User: The target is a DUF3870 domain-containing protein: MIEKLCIIGNARTQQKNPITARFSHFFIVFIVEAASGKIVDLDVTVMLPATSNFIKELFIGRSLAEVDRELLELIRGSYLASSQKAIQMAYMEAVKKYRSWLSTHRPAARDEIKMAVDEDGK

The starting minibinder is: SNLSPEDIELLFEMADELIESYNEDRDYLQEQRRKVRAAGGNPELEEEIDEDIEEIDEILEELYEYRAWLLEEQAQ

This is the structural model for those sequences.
Amino acid sequence: MIEKLCIIGNARTQQKNPITARFSHFFIVFIVEAASGKIVDLDVTVMLPATSNFIKELFIGRSLAEVDRELLELIRGSYLASSQKAIQMAYMEAVKKYRSWLSTHRPAARDEIKMAVDEDGK
Amino acid sequence: SNLSPEDIELLFEMADELIESYNEDRDYLQEQRRKVRAAGGNPELEEEIDEDIEEIDEILEELYEYRAWLLEEQAQ
């Protein structure tokens, strides 16, 4: 029985100067309830605590099971940083990964037993 | 599917907006590289610009793959 998932998104943010757009890499870790897609914990490496806490507050309690228009507007309207595009990409990736997991691991007791039996050791 | 037609449409809009934004960044960097070369060249700066363009190309590839996934989801 799988209760939680760890979904990791690659995030690349631009650090622009007058001549080049330099990139910094970091990871966004989403801890979600397997059955609902609810984000119960989030961590972003290589960020100041105030920034990572702000991002965490945007996401906690939201679900990856559906695309959240309110969340997208909050990101656009309240996270005014060069990493805004990277956060959006990480969210898109997390939605895709959760949906892919659901298509092979439907979280119902009977369906979970069937899918576990049908998979090669997983 | 957990994604409604409206969800898929919203993700298309996000992907296309991001593709456009990164293409604009790529165009800017290509123009800067042209200017650096016209000014006599600067190998260290040109390498930084090339690395950034390569990074953008990787991001664009990911976005095009995401868009292809959305087309598959839409067909289901």

Advisor: Every structure and effect on binding here is predicted by a model, not measured in a laboratory.

User: Does swapping E to L at position 55 undermine what the starting binder does well?

Advisor: Yes, predicted binding falls sharply. Binder E55 forms a salt bridge with target R12, hydrogen-bonds to target H25 and rests against target F23. Leucine cannot make either polar contact, which may be why the model no longer places the binder reliably. The start remains the working design.

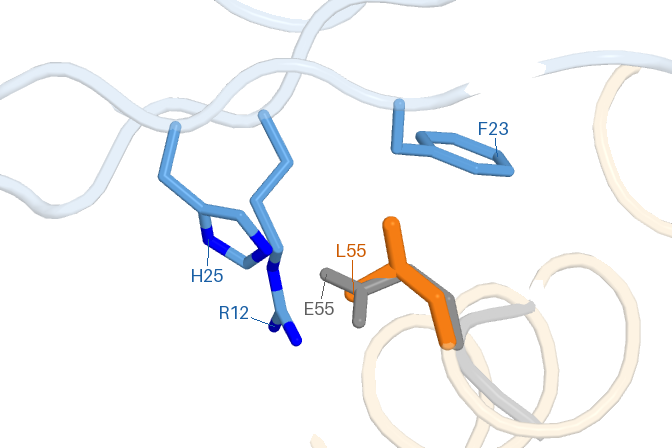
E to L at position 55, overlaid on the earlier pose, with the old side chain gray, the new one orange and target R12, F23 and H25 blue. These views use one predicted model apiece and draw its polar contacts as dashes; the description keeps to bonds found in a majority of the models.

User: Would M to Y at position 14, E to A at 62 and W to Q at 69 make the binder better?

Advisor: Probably not; it looks far worse. Binder M14 nestles against target L72, Q88 and M92, binder E62 pairs with target R12, and binder W69 lies along target K96 and R99. The variant has no dependable pose, and added bulk, lost charge or the missing ring could each be responsible.

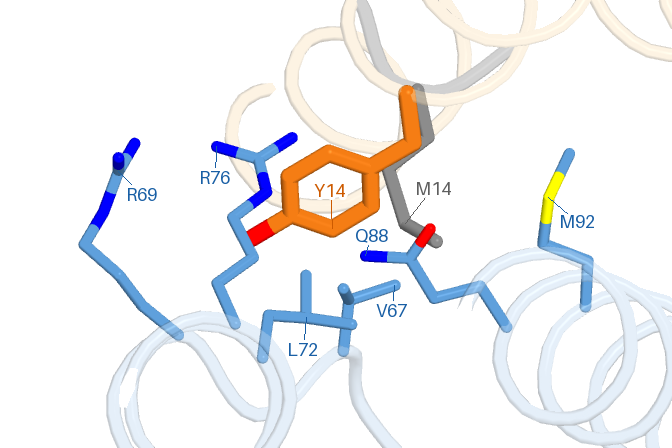
M to Y at position 14, overlaid on the earlier pose, near target L72, Q88 and M92.

User: After S to Q at position 21, how well does it bind?

Advisor: Probably much less well. Binder S21 hydrogen-bonds to target K85, while glutamine leaves the docking uncertain. Glutamine can also form hydrogen bonds, so its length is the likelier problem.

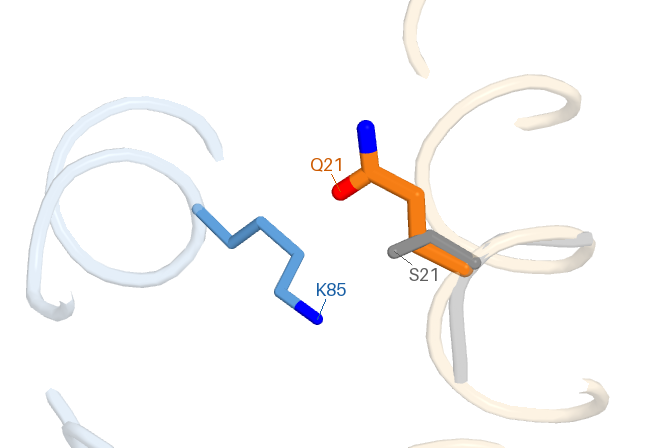
S to Q at position 21, overlaid on the earlier pose, beside target K85.

User: Do E to F at position 17, L to Y at 18 and Y to E at 66 weaken the interaction?

Advisor: Yes, severely, in the prediction. The swaps remove binder E17's salt bridge to target R76, enlarge binder L18 beside target K85, and take binder Y66's ring away from target M92 and K96. No clear complex emerges, and this round cannot separate their effects.

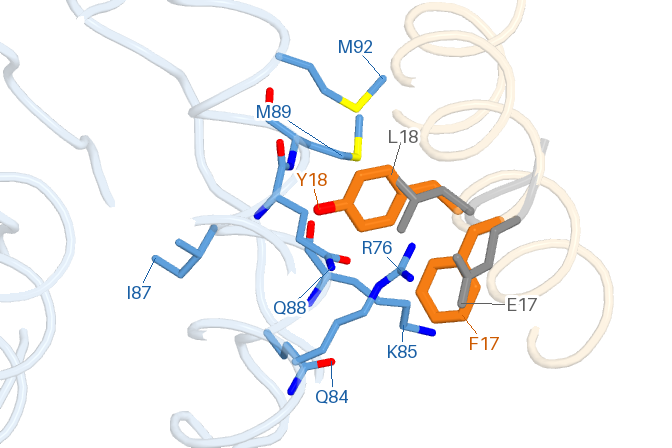
L to Y at position 18 and E to F at 17, overlaid on the earlier pose, near target R76 and K85.

User: Does L to M at position 18 undermine the working design?

Advisor: Yes, the predicted loss is large. Binder L18 sits against target K85, and with methionine the model settles on no trustworthy arrangement. Leucine's compact, branched shape may matter more than hydrophobicity alone.

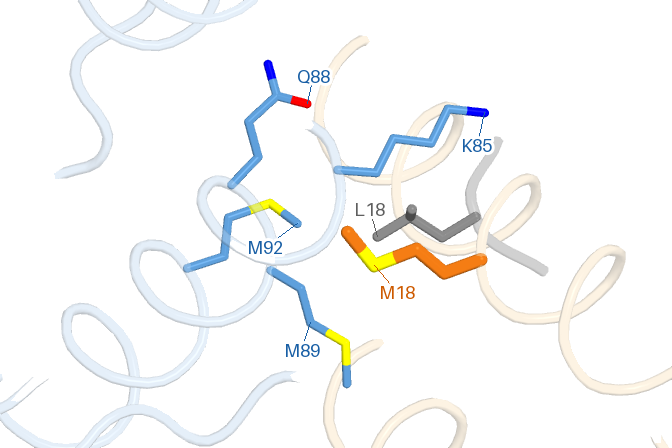
L to M at position 18, with target K85, Q88, M89 and M92.

User: Would Y to W at position 22 make the binder better?

Advisor: Probably, yes. Binder Y22 touches target K85 and M89. Tryptophan keeps K85, gives up M89 and reaches target Q14 and F23, so its broader ring may help by spanning the target's helix and strands. Binder Y28 also settles against target P18. This becomes the working design.

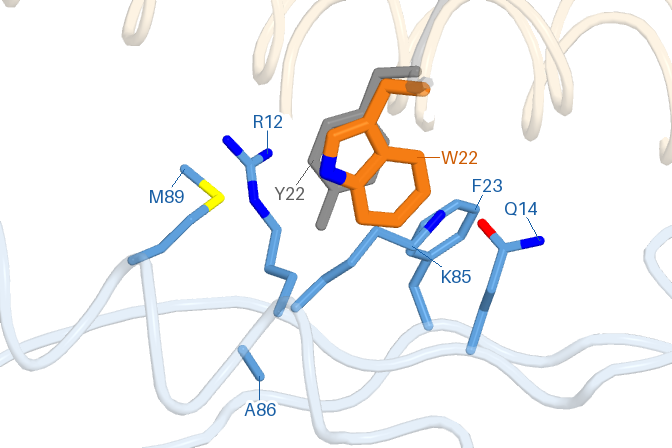
Y to W at position 22, with target Q14, F23, K85 and M89.

User: After Y to W at position 28, how well does it bind?

Advisor: Probably about as well as before. The ring moves from target P18 to K16 and T20, while binder D25 draws against target Q14 and K16, and binder L29 against target T20. These contacts bring no clear predicted gain, so the working design keeps Y28.

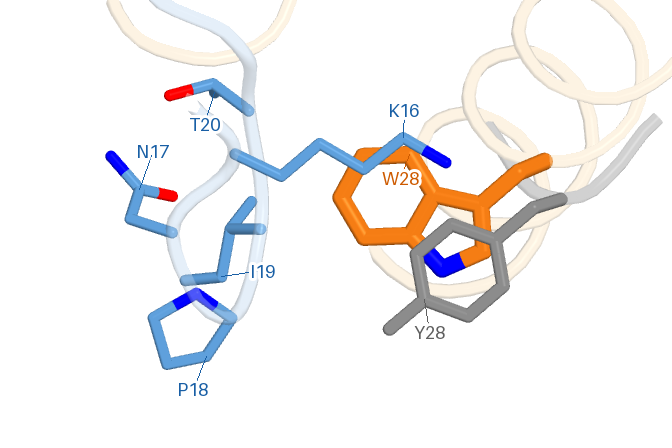
Y to W at position 28, with target K16, P18 and T20.

User: Do E to Q at position 13, E to F at 55 and W to M at 69 weaken the interaction?

Advisor: Yes, it is expected to weaken greatly. Binder E13 and E55 lose the charges that pair with target R69 and R12, and position 69 loses its ring against target K96 and R99. The binder's placement becomes doubtful. That echoes the leucine swap at 55, though any of these changes could contribute.

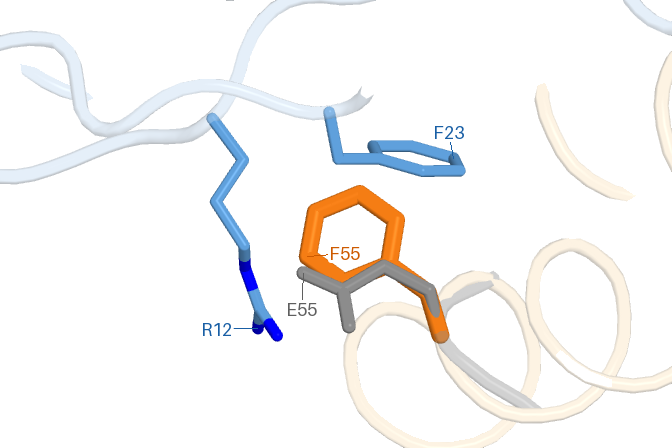
E to F at position 55, overlaid on the earlier pose, near target R12 and F23.

User: Do S to Q at position 1, E to F at 48 and D to Y at 52 undermine the working design?

Advisor: Yes, modelled binding is far poorer. Binder Q1 keeps the backbone hydrogen bond to target R99, and binder F48 meets target I19 where glutamate has no lasting partner. Binder Y52 keeps aspartate's contact with target F23 and adds a hydrogen bond to target Q14. However, binder Y28 loses its packing with target P18, as does binder E55 with target R12, so the new rings may disturb the surrounding fit.

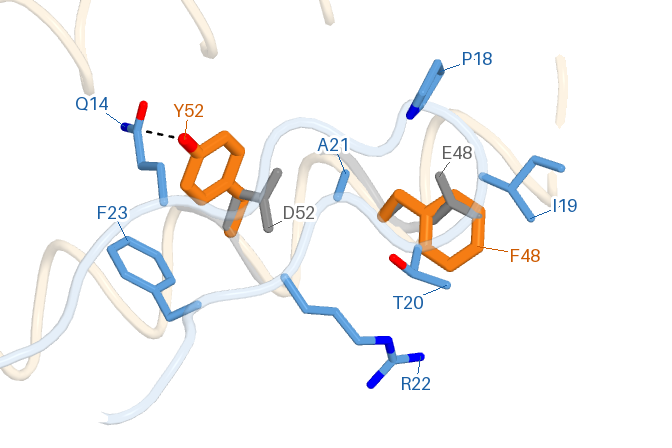
D to Y at position 52 and E to F at 48, with target Q14, I19 and F23.

User: Would L to G at position 11 improve the binder?

Advisor: Probably not; it looks much worse. Binder L11 covers target V67, and the glycine variant cannot be docked with confidence. Glycine removes the hydrophobic side chain and may also loosen the first helix.

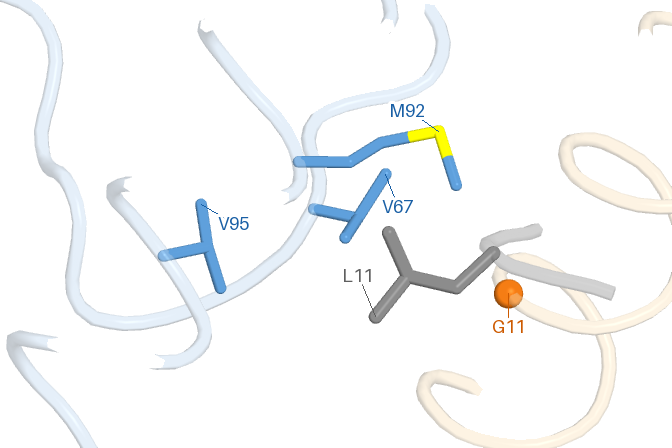
L to G at position 11, with target V67, M92 and V95.

User: After E to F at position 17, S to F at 21 and Y to E at 66, how well does it bind?

Advisor: Probably far less well. The old side chains supply a salt bridge to target R76 and hydrogen bonds to target K85 and the backbone of M92. Phenylalanine offers no polar group, and glutamate lacks tyrosine's flat surface. With the pose unresolved, the blame stays shared.

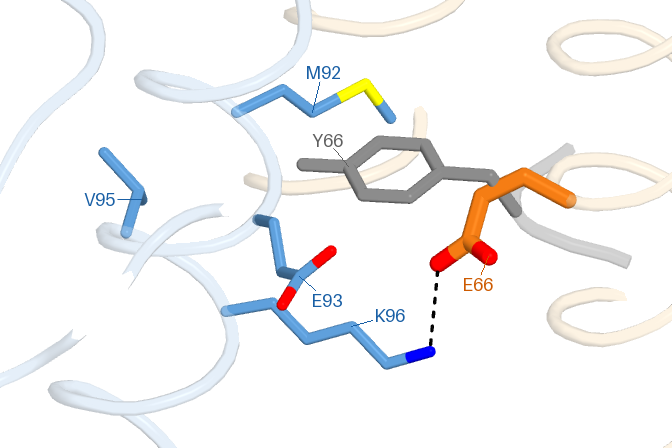
Y to E at position 66, with target M92, E93, V95 and K96.

User: Do D to S at position 7, W to Y at 22 and Y to W at 28 weaken the interaction?

Advisor: No, it is predicted to tighten. Binder S7 keeps aspartate's packing and backbone hydrogen bond with target V67 but no longer touches target E66, perhaps easing repulsion between acids. Binder Y22 retains only target K85, and binder I59 leaves target M89. Binder W28 extends from target P18 across I19 and T20, while binder D25 gains a hydrogen bond to target Q14.

Since the swap at 28 changes little alongside binder W22, its value may depend on its neighbours, but no single swap earns the credit. All three enter the working design.

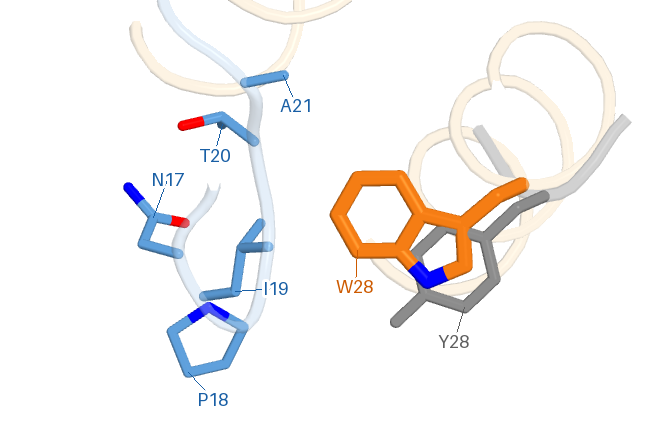
Y to W at position 28, with target P18, I19 and T20.

User: Do S to Y at position 1, S to L at 7 and D to W at 52 undermine that design?

Advisor: Yes, computed binding drops steeply. Binder S1 hydrogen-bonds through its backbone to target R99, while binder S7 and D52 bond to the target backbone at V67 and A21. Bulky replacements may obstruct such close approaches, but the variant's pose is too uncertain to tell.

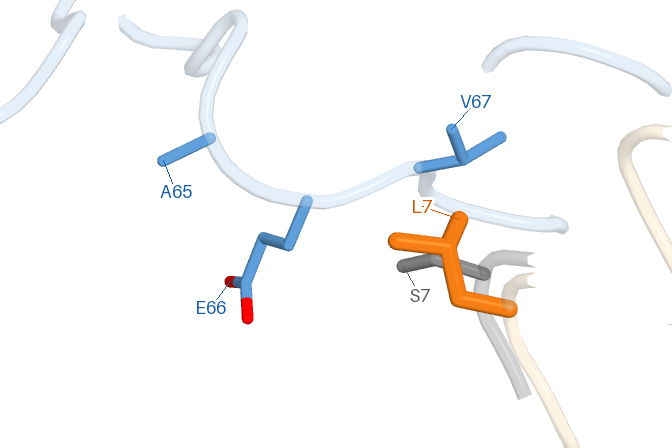
S to L at position 7, overlaid on the earlier pose, near target A65, E66 and V67.

User: Would S to M at position 21 make the binder better?

Advisor: Probably not; it looks worse. Methionine leans on target K85 instead of hydrogen-bonding to it. That lysine gains a salt bridge with binder E17 but loses one with binder D25, along with its contact with binder Y22. As with glutamine, a longer side chain seems to suit this spot poorly.

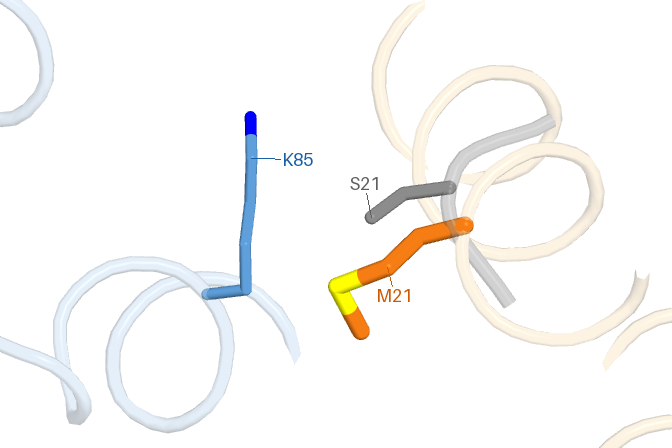
S to M at position 21, beside target K85.

User: After S to P at position 7, E to Y at 62 and L to Q at 63, how well does it bind?

Advisor: Probably much more weakly. Binder E62's charge pairing with target R12 goes, binder L63 turns polar beside target M89, and proline lacks serine's hydroxyl near target V67. The model finds no convincing complex, and any of these could be the cause.

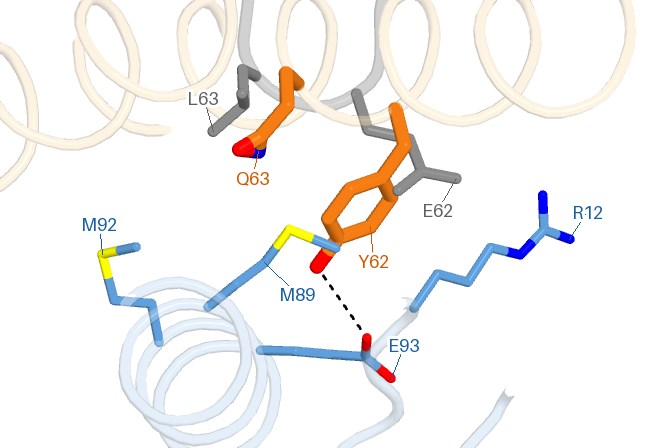
E to Y at position 62 and L to Q at 63, with target R12 and M89.

User: Do S to D at position 7, D to E at 52 and W to F at 69 weaken the interaction?

Advisor: Yes, by a wide predicted margin. The old residues meet target V67, A21, and K96 with R99, respectively. The swaps return an acid near target E66, lengthen another acid and shrink a ring. There is no reliable pose to explain why such modest changes cost so much.

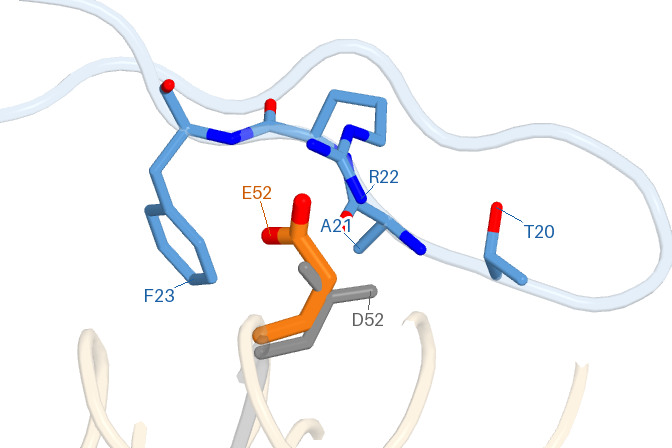
D to E at position 52, overlaid on the earlier pose, near target A21 and F23.

User: Do L to D at position 3, L to S at 10 and A to M at 15 undermine the working design?

Advisor: Yes, heavily, according to the model. Binder L3 rests on target V95 and R99, binder L10 fits among target V67, D68, R69 and L72, and binder A15 only grazes target M92. The variant's position is unclear; lost hydrophobic cover and crowding by methionine are both plausible reasons.

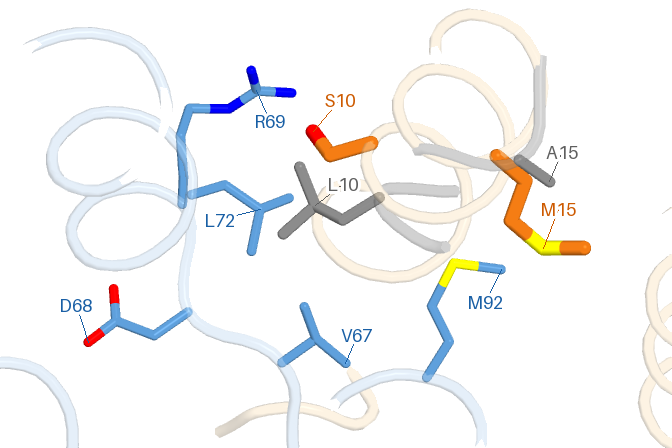
L to S at position 10 and A to M at 15, overlaid on the earlier pose, near target V67, L72 and M92.

User: Would S to W at position 1, E to N at 17 and E to S at 48 make the binder better?

Advisor: Probably not; it looks unchanged. Binder W1 keeps the backbone hydrogen bond and adds packing against target A65, R99 and L102. The other swaps give up salt bridges to target R76 and R22, while binder L3 slips off target R99 and binder W28 off target I19. Gains and losses may cancel, and the working design stays.

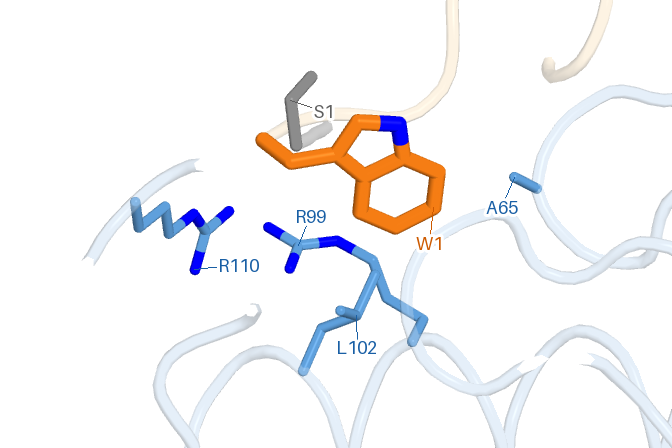
S to W at position 1, with target A65, R99 and L102.

User: After E to H at position 13, D to E at 25 and L to R at 29, how well does it bind?

Advisor: Probably less well. Binder H13 loses glutamate's salt bridges to target R69 and R76. Binder E25 still hydrogen-bonds to target Q14 but no longer pairs with target K16 and K85. Binder R29 only brushes target Q14 and A21, whereas leucine rests on T20. Binder S21 also releases target K85, so a thinner polar network may explain the decline.

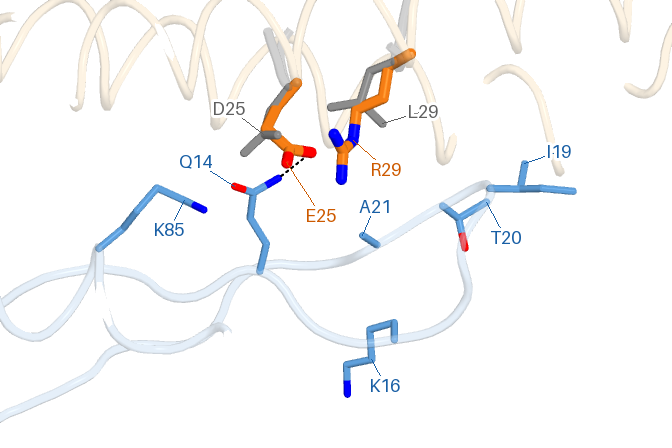
D to E at position 25 and L to R at 29, with target Q14, K16, T20 and K85.

User: Which design comes out best?

Advisor: The working design from round twelve, which is predicted to bind far better than the start. It differs by D to S at position 7 and Y to W at position 28.

Its sequence is: SNLSPESIELLFEMADELIESYNEDRDWLQEQRRKVRAAGGNPELEEEIDEDIEEIDEILEELYEYRAWLLEEQAQ

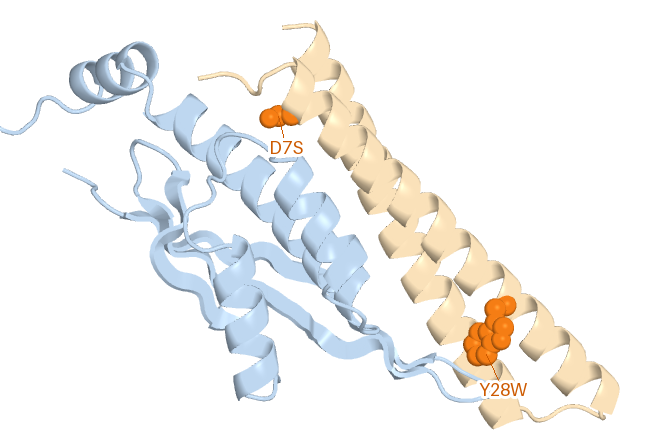
The whole final complex, with the target pale blue, the binder pale orange and side chains that differ from the start as orange spheres.

User: What does this target want from a binder?

Advisor: The predictions favor hydrophobic cover bordered by acids. Binder L3, L10, L11, M14, L18 and L63 cover the target surface around V67, L72, M89, M92 and V95, with single swaps supporting leucine at 11 and 18. Binder Y66 and W69 lay rings along target M92, K96 and R99, and binder W28 covers the target loop from P18 to T20.

Among the acids, binder E13 and E17 meet target R76, binder D25 meets target K16 and K85, and binder E55, E58 and E62 surround target R12. Only E55 is tested alone. Small polar serines suit binder positions 7 and 21, and position 22 takes an aromatic ring whose best size may depend on the residues at 7 and 28.

The predictions disfavor a hydrophobic residue at binder position 55, longer side chains at 21, glycine at 11 and methionine at 18. Every variant that enlarges binder D52 or replaces Y66 or W69 also fares far worse, though always alongside other swaps.